Researcher: The target is a TetR family transcriptional regulator C-terminal domain-containing protein from Bacillales.

Target sequence: MLSSQKTSLFRKRMLQILTSTIQKKLDMQGINQGMDKELITQYTASAFVGIVEWWILNNMLHSPQLMAEQAWKLFERNNICC

Starting antibody Fv, each chain numbered sequentially: VH: QVQLQESGPGLVKPSETLSLTCTVSGGSVNSFFLFWGWIRQPPGKGLEWIGSIFFFGFTDYNPSLKSRVTISVDTSKNQFSLKMNSMTAADTAVYYCARNGDDDGNVELLLNIDLFYYWGQGTLVTVSS VL: QSALTQPPSVSGAPGQRVAISCTGSSANDDDEMDIHWYQQLPRTAPKLLIYGDDNRPSGVPDRFSGSQSGTSASLVITGLQPEDEADYFCQSFLFNIDSEVFGTGTKVTVL

The predicted pose of the binder on its target:
Amino acid sequence: MLSSQKTSLFRKRMLQILTSTIQKKLDMQGINQGMDKELITQYTASAFVGIVEWWILNNMLHSPQLMAEQAWKLFERNNICC
Amino acid sequence: QVQLQESGPGLVKPSETLSLTCTVSGGSVNSFFLFWGWIRQPPGKGLEWIGSIFFFGFTDYNPSLKSRVTISVDTSKNQFSLKMNSMTAADTAVYYCARNGDDDGNVELLLNIDLFYYWGQGTLVTVSS
Amino acid sequence: QSALTQPPSVSGAPGQRVAISCTGSSANDDDEMDIHWYQQLPRTAPKLLIYGDDNRPSGVPDRFSGSQSGTSASLVITGLQPEDEADYFCQSFLFNIDSEVFGTGTKVTVL
Repeated sequence: MLSSQKTSLFRKRMLQILTSTIQKKLDMQGINQGMDKELITQYTASAFVGIVEWWILNNMLHSPQLMAEQAWKLFERNNICC
Repeated sequence: QVQLQESGPGLVKPSETLSLTCTVSGGSVNSFFLFWGWIRQPPGKGLEWIGSIFFFGFTDYNPSLKSRVTISVDTSKNQFSLKMNSMTAADTAVYYCARNGDDDGNVELLLNIDLFYYWGQGTLVTVSS
Repeated sequence: QSALTQPPSVSGAPGQRVAISCTGSSANDDDEMDIHWYQQLPRTAPKLLIYGDDNRPSGVPDRFSGSQSGTSASLVITGLQPEDEADYFCQSFLFNIDSEVFGTGTKVTVL
């Protein structure tokens, strides 16, 4: 059973990595036009961390390949480029 | 069993760019939620983290090296690479590639993303004029 | 100088207990720091020995244990064996410098 301290550190570190990278790769044209860049960044990073944490805590029942494919499609919906 | 092997030149001239490649076998470099890192160790000294690359090309770099370092993945070759510009004698070191976590269902190890579980055997890079 | 400080060396006779300290700066957040430990035999890559305070990866003997309090951590080796003679490094991500940091290293000598 995981402690709340371990999941808190995981979330803090993942958010740090993701927010830095998402800000660099986020395209503010198209679907994101007129939106606040920092709000989209925080929304996307938090959602991704939440999905990963949920997946790990539920014994990784979805394959890593499926998770990668679905997570990539979610990033594409928000105009986050490779 | 996942194995990592560094390859690249053992000698680099000052001011030139180092390019190293880590070949992954027994697993996929395109694994979800795994971090692939580069760490170096000057002869007789301690270990220094250079940077890591996460799934989708997300990167995290040592701030002291960030301006001259790029880490990338080539999924078609199952490799990840380090490029480091403007090499100097202070950059002479053994360079290791490494991976965090074990993807065999060890939740505790996966949640500790700031560790390195699998290591290559290292390659010495000498910077000499 | 590394932000994680270790004694340069410790020694012990076979069968004895040795402890290696790892001390971080006061800028670290104590409740958000995990210390990991590595063993490095001569001319080999480091090997993860202890992670996340006191977890042992598969294959690491239970005579190796870790503990953490505040900005300090300790690696304890009980029942010291000749094969334990190596360099030992602590490691953590330090938020104040935004980097993975390895400790200064400790050489363990078996007498």

Modeller: All structures and binding effects here are computed, not measured.

Researcher: Does heavy-chain F54L+F56G+V107S with light-chain D34N impair binding?

Modeller: No, predicted binding improves, and this becomes the parent sequence. In the heavy chain, L54 grazes target M14 and L18, G56 gives up the ring's contacts with target A68, A71 and F75, and S107 trades hydrophobic contact for a hydrogen bond to target I56's backbone. Light-chain N34 only brushes the target. No single mutation can take the credit.

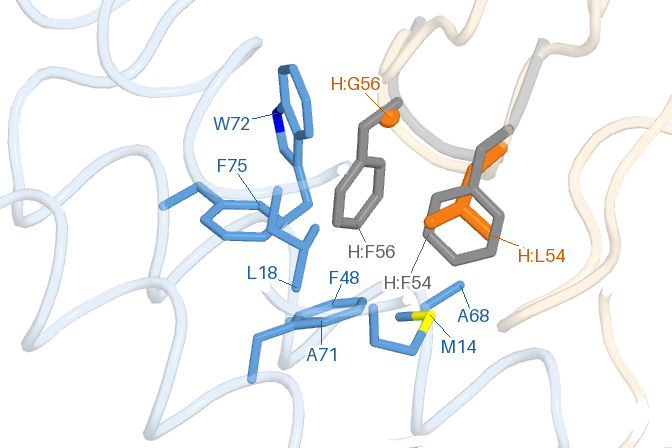
Heavy-chain F54L+F56G near target M14, L18 and W72, with old side chains gray, new ones orange and target residues blue. Here and below, any dashes link polar atoms that lie close in one sampled model; the description keeps to bonds found in a majority of the models.

Researcher: True or false: heavy-chain F32I would outperform the parent sequence.

Modeller: False, it is predicted to underperform. This CDR-H1 ring lies against a hydrophobic patch including target F48, V52, W55 and M67. Isoleucine loses target P64 and probably fills the space less well.

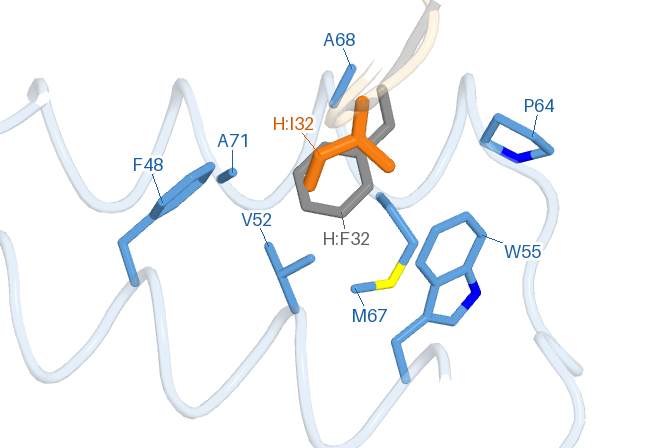
Heavy-chain F32I among target F48, W55, P64 and M67.

Researcher: Tighter or looser after heavy-chain G57D?

Modeller: Neither, really, in the prediction, so the parent sequence stays. Glycine in CDR-H2 hardly reaches target K25. Aspartate forms a salt bridge with it, but that alone seems insufficient.

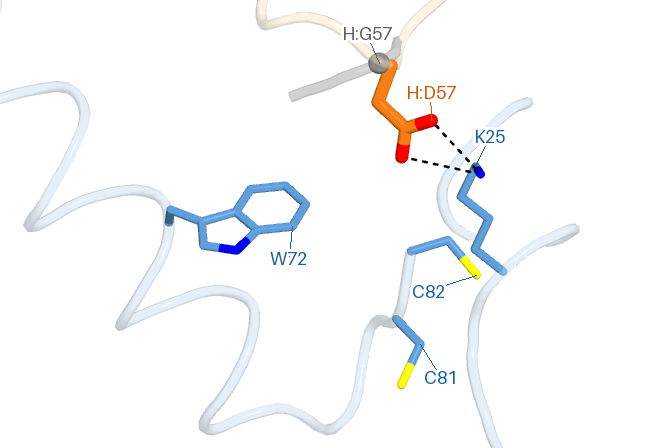
Heavy-chain G57D beside target K25 and W72.

Researcher: Determine whether binding rises after heavy-chain F33I.

Modeller: No, predicted binding stays flat, and F33 remains. Isoleucine keeps target V52 and exchanges target F10, M14 and I56 for W55, perhaps an adequate hydrophobic substitute.

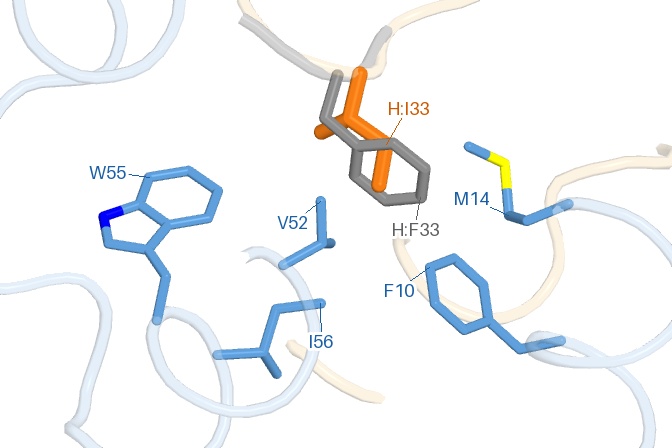
Heavy-chain F33I near target F10, V52 and W55.

Researcher: How does light-chain F95H change affinity?

Modeller: The prediction is that it probably lowers it. The CDR-L3 phenylalanine rests against target K12 and R13, whose long stems offer nonpolar surface. The smaller, more polar histidine keeps only K12.

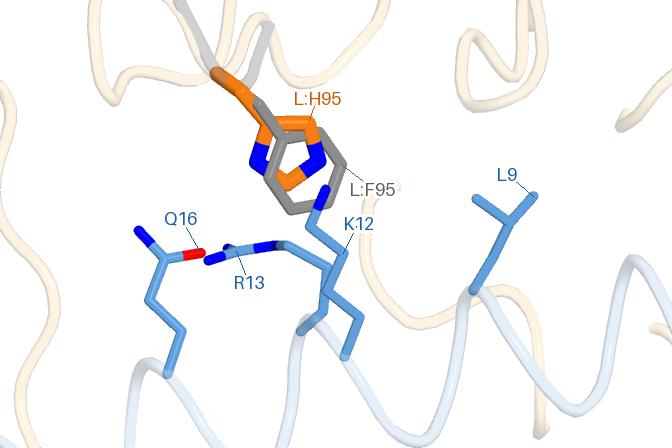
Light-chain F95H beside target K12 and R13.

Researcher: Does heavy-chain F55E impair binding?

Modeller: No, predicted binding is left intact, though the mutation is not kept. Glutamate holds target A68 and loses W72, suggesting that the ring contributes little here.

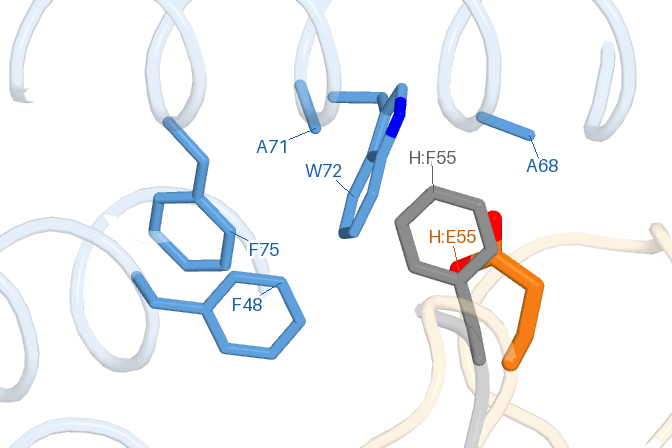
Heavy-chain F55E near target A68 and W72.

Researcher: True or false: heavy-chain G56K would beat the parent sequence.

Modeller: False, they are predicted to tie, so glycine stays. Lysine lies against target W72, which glycine only skims, but heavy-chain F32 and F33 lose some contacts, possibly offsetting that gain.

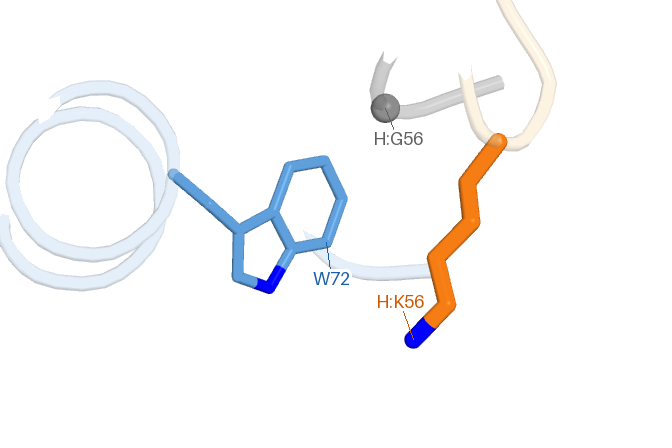
Heavy-chain G56K beside target W72.

Researcher: Tighter or looser after heavy-chain T59N?

Modeller: Neither, as modelled, and threonine stays. Both small polar residues only brush target I17 and T21, so little seems at stake.

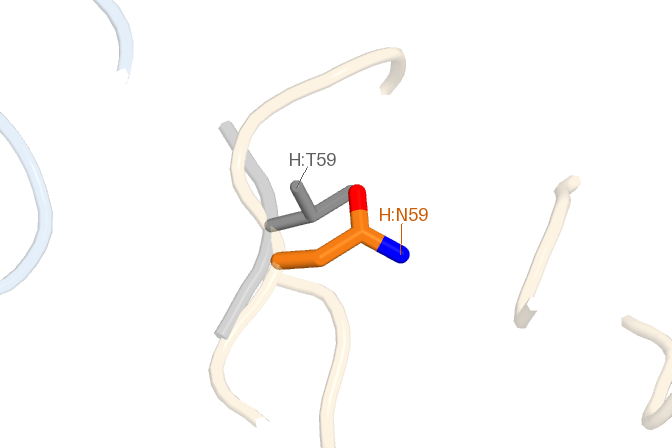
Heavy-chain T59N, with no target residue close enough to draw.

Researcher: Determine whether binding rises after heavy-chain G57E.

Modeller: Yes, predicted binding rises, giving a new parent sequence. Like aspartate, glutamate forms a salt bridge with target K25, but it also lies against target W72 and C82. That extra reach may explain the difference.

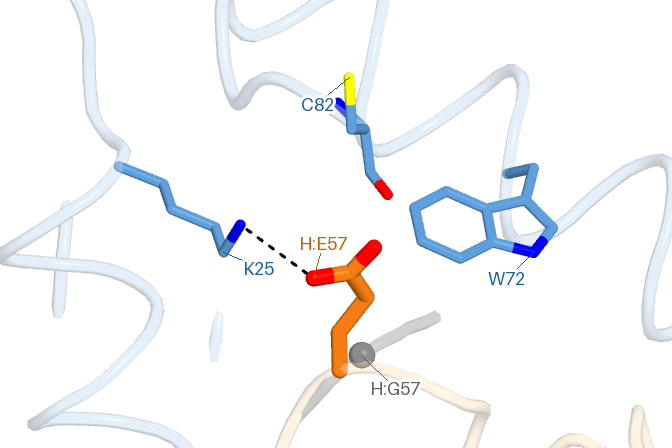
Heavy-chain G57E with target K25, W72 and C82.

Researcher: How does light-chain F93V change affinity?

Modeller: It probably lowers predicted affinity. Both residues touch target R13, so the contacts alone don't explain it. A flat ring may cover arginine better than a short, branched side chain.

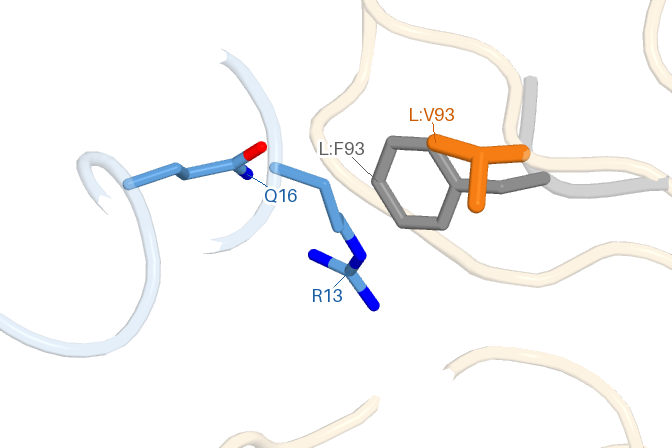
Light-chain F93V near target R13 and Q16.

Researcher: Does light-chain D98E impair binding?

Modeller: Yes, predicted binding is impaired. Aspartate hydrogen-bonds to target Q16, while glutamate merely grazes it. The charge is the same, so the extra length probably spoils the geometry.

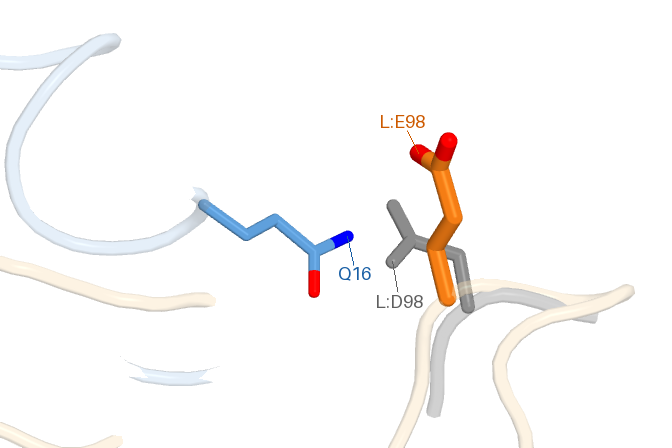
Light-chain D98E beside target Q16.

Researcher: True or false: heavy-chain E57G+F58Y+I113T with light-chain F93Y would outperform the parent sequence.

Modeller: False, it is predicted to fall far short. In the heavy chain, G57 loses the salt bridge to target K25, Y58 loses target L18, and T113 in CDR-H3 loses target R13 and M14. Light-chain Y93 gains a hydrogen bond to target Q16, apparently too little to compensate.

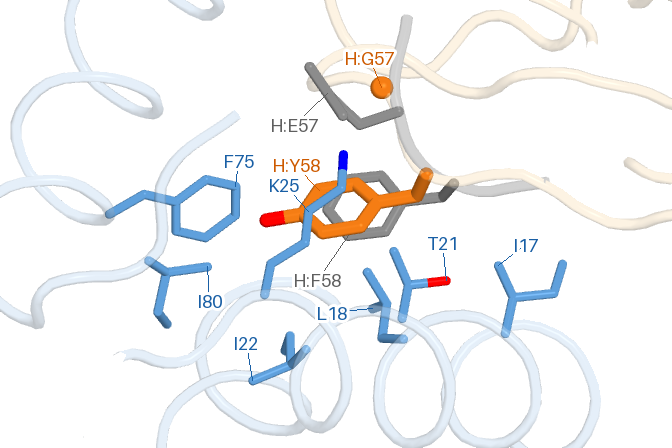
Heavy-chain E57G+F58Y near target L18, T21, K25 and F75.

Researcher: Tighter or looser after heavy-chain F58E+I113D with light-chain D31Q+E32Q?

Modeller: Far looser in the prediction, with no reliable bound arrangement. In the parent sequence, heavy-chain F58 covers target L18 and F75, and heavy-chain I113 covers target F10 and M14, surfaces ill suited to charges. Light-chain D31 makes a backbone hydrogen bond with target Q5, and light-chain E32 pairs with target K12, a salt bridge glutamine cannot form. The individual costs are unknown.

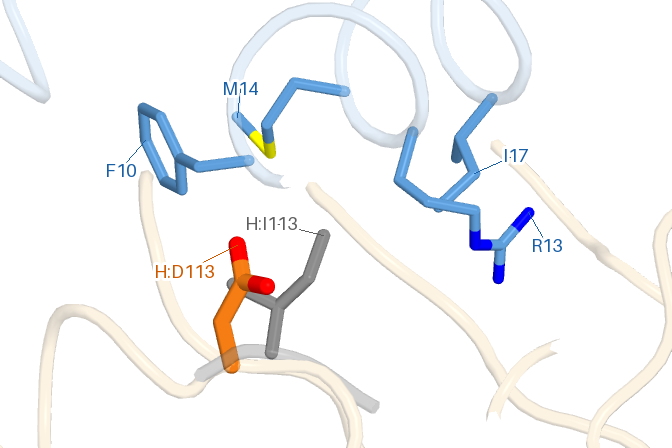
Heavy-chain I113D laid onto the parent sequence's pose, near target F10, R13 and M14.

Researcher: Determine whether binding rises after heavy-chain F35Y+I113S with light-chain F93W+F95D.

Modeller: No, predicted binding falls sharply. Heavy-chain Y35 loses target M14, and heavy-chain S113 only skims the surface isoleucine covered. Light-chain W93 stays on target R13, while light-chain D95 trades nonpolar contacts for a salt bridge to target K12. Heavy-chain D114 also loses its salt bridge to target R13. Stripping hydrophobic contact is a plausible cause.

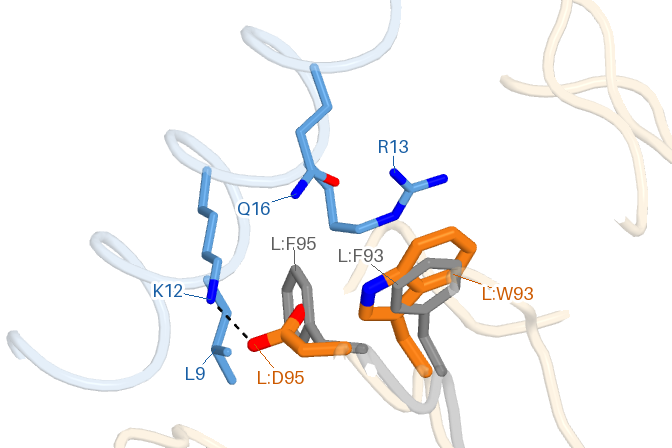
Light-chain F93W+F95D near target L9, K12 and R13.

Researcher: How does heavy-chain F55L change affinity?

Modeller: It probably raises predicted affinity, and it joins the parent sequence. Leucine keeps target F48, A68 and W72 while releasing A71 and F75. Heavy-chain N30 and F32 gain backbone hydrogen bonds with target Q65 and P64, respectively. Since glutamate merely tied in an earlier round, a smaller side chain that stays hydrophobic may be what lets CDR-H1 settle.

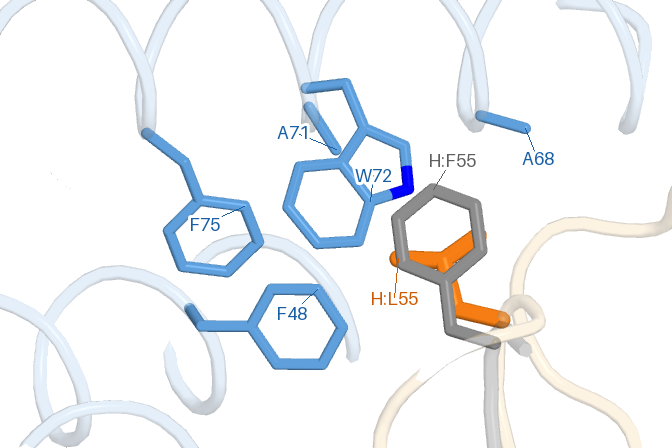
Heavy-chain F55L among target F48, A68 and W72.

Researcher: Does heavy-chain N30R+F33I with light-chain D53I+F93L impair binding?

Modeller: Yes, predicted binding is badly impaired. Heavy-chain R30 touches target W72 but loses the hydrogen bond to target Q65, and heavy-chain I33 again gives up target F10 and M14. Light-chain I53 forfeits a salt bridge to target K6, while light-chain L93 still meets target R13. Heavy-chain F33I alone was neutral in an earlier parent sequence, which casts more suspicion on the others.

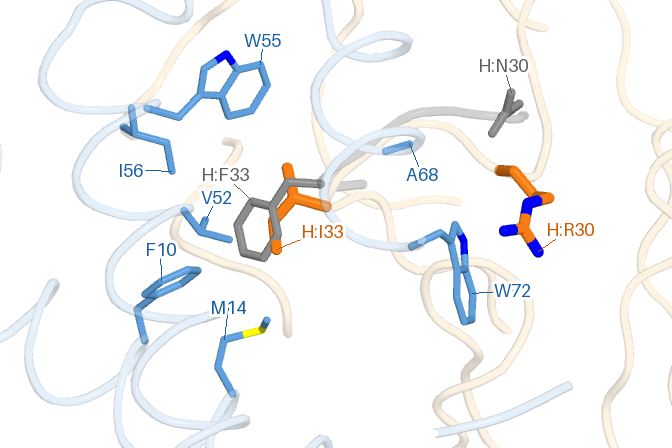
Heavy-chain N30R+F33I near target F10, V52, W55 and W72.

Researcher: True or false: heavy-chain G105P would outperform the parent sequence.

Modeller: False, it is expected to underperform. Proline presses against target M60, which glycine only brushes, but heavy-chain F32 loses its backbone hydrogen bond with target P64. Stiffening CDR-H3 may shift the neighbouring loop.

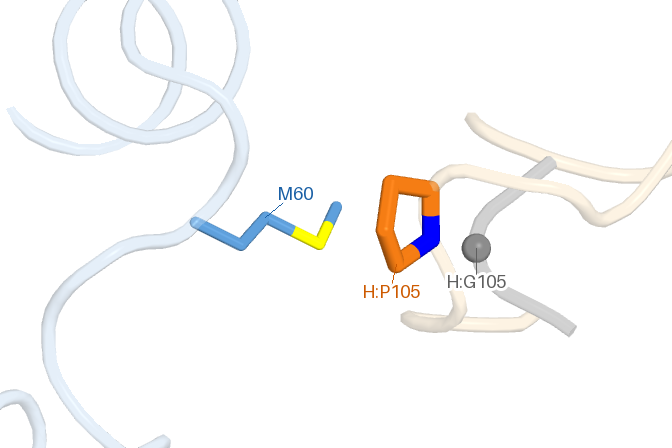
Heavy-chain G105P beside target M60.

Researcher: Which design is best overall?

Modeller: The one carrying heavy-chain F54L+F55L+F56G+G57E+V107S and light-chain D34N. It is predicted to bind far better than the start, with a confidently modelled interface.

Final sequence: VH: QVQLQESGPGLVKPSETLSLTCTVSGGSVNSFFLFWGWIRQPPGKGLEWIGSILLGEFTDYNPSLKSRVTISVDTSKNQFSLKMNSMTAADTAVYYCARNGDDDGNSELLLNIDLFYYWGQGTLVTVSS VL: QSALTQPPSVSGAPGQRVAISCTGSSANDDDEMNIHWYQQLPRTAPKLLIYGDDNRPSGVPDRFSGSQSGTSASLVITGLQPEDEADYFCQSFLFNIDSEVFGTGTKVTVL

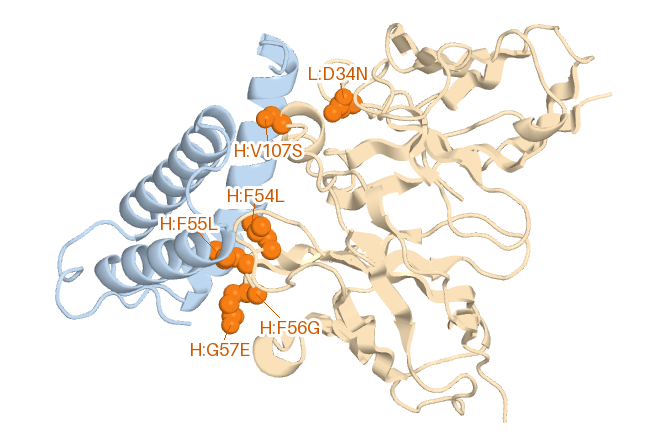
The final complex, with the target pale blue, the binder pale orange and side chains that differ from the start as orange spheres.

Researcher: What does this target want from a binder?

Modeller: The predictions favor hydrophobic side chains over its helices. In the heavy chain, that means phenylalanine at 32 against target F48 and W55, and leucine at 55 against target A68 and W72. Heavy-chain F35, F58 and I113 cover target F10, M14, L18 and F75 and look important, though they change only in combinations. In the light chain, phenylalanines at 93 and 95 suit target R13.

The target's basic residues meet acids: heavy-chain E57 at target K25, light-chain D53 at target K6, light-chain E32 at target K12, and heavy-chain D60 and D114 with light-chain E100 at target R13. Length matters, with glutamate favored at heavy-chain 57 and aspartate at light-chain 98, opposite target Q16.

Heavy-chain 33, 56 and 59 tolerate the single mutations tried in the later parent sequences without gaining from them. The predictions argue against shrinking the rings at heavy-chain 32 or light-chain 93 and 95, putting polar groups on the hydrophobic patches, or placing proline at heavy-chain 105.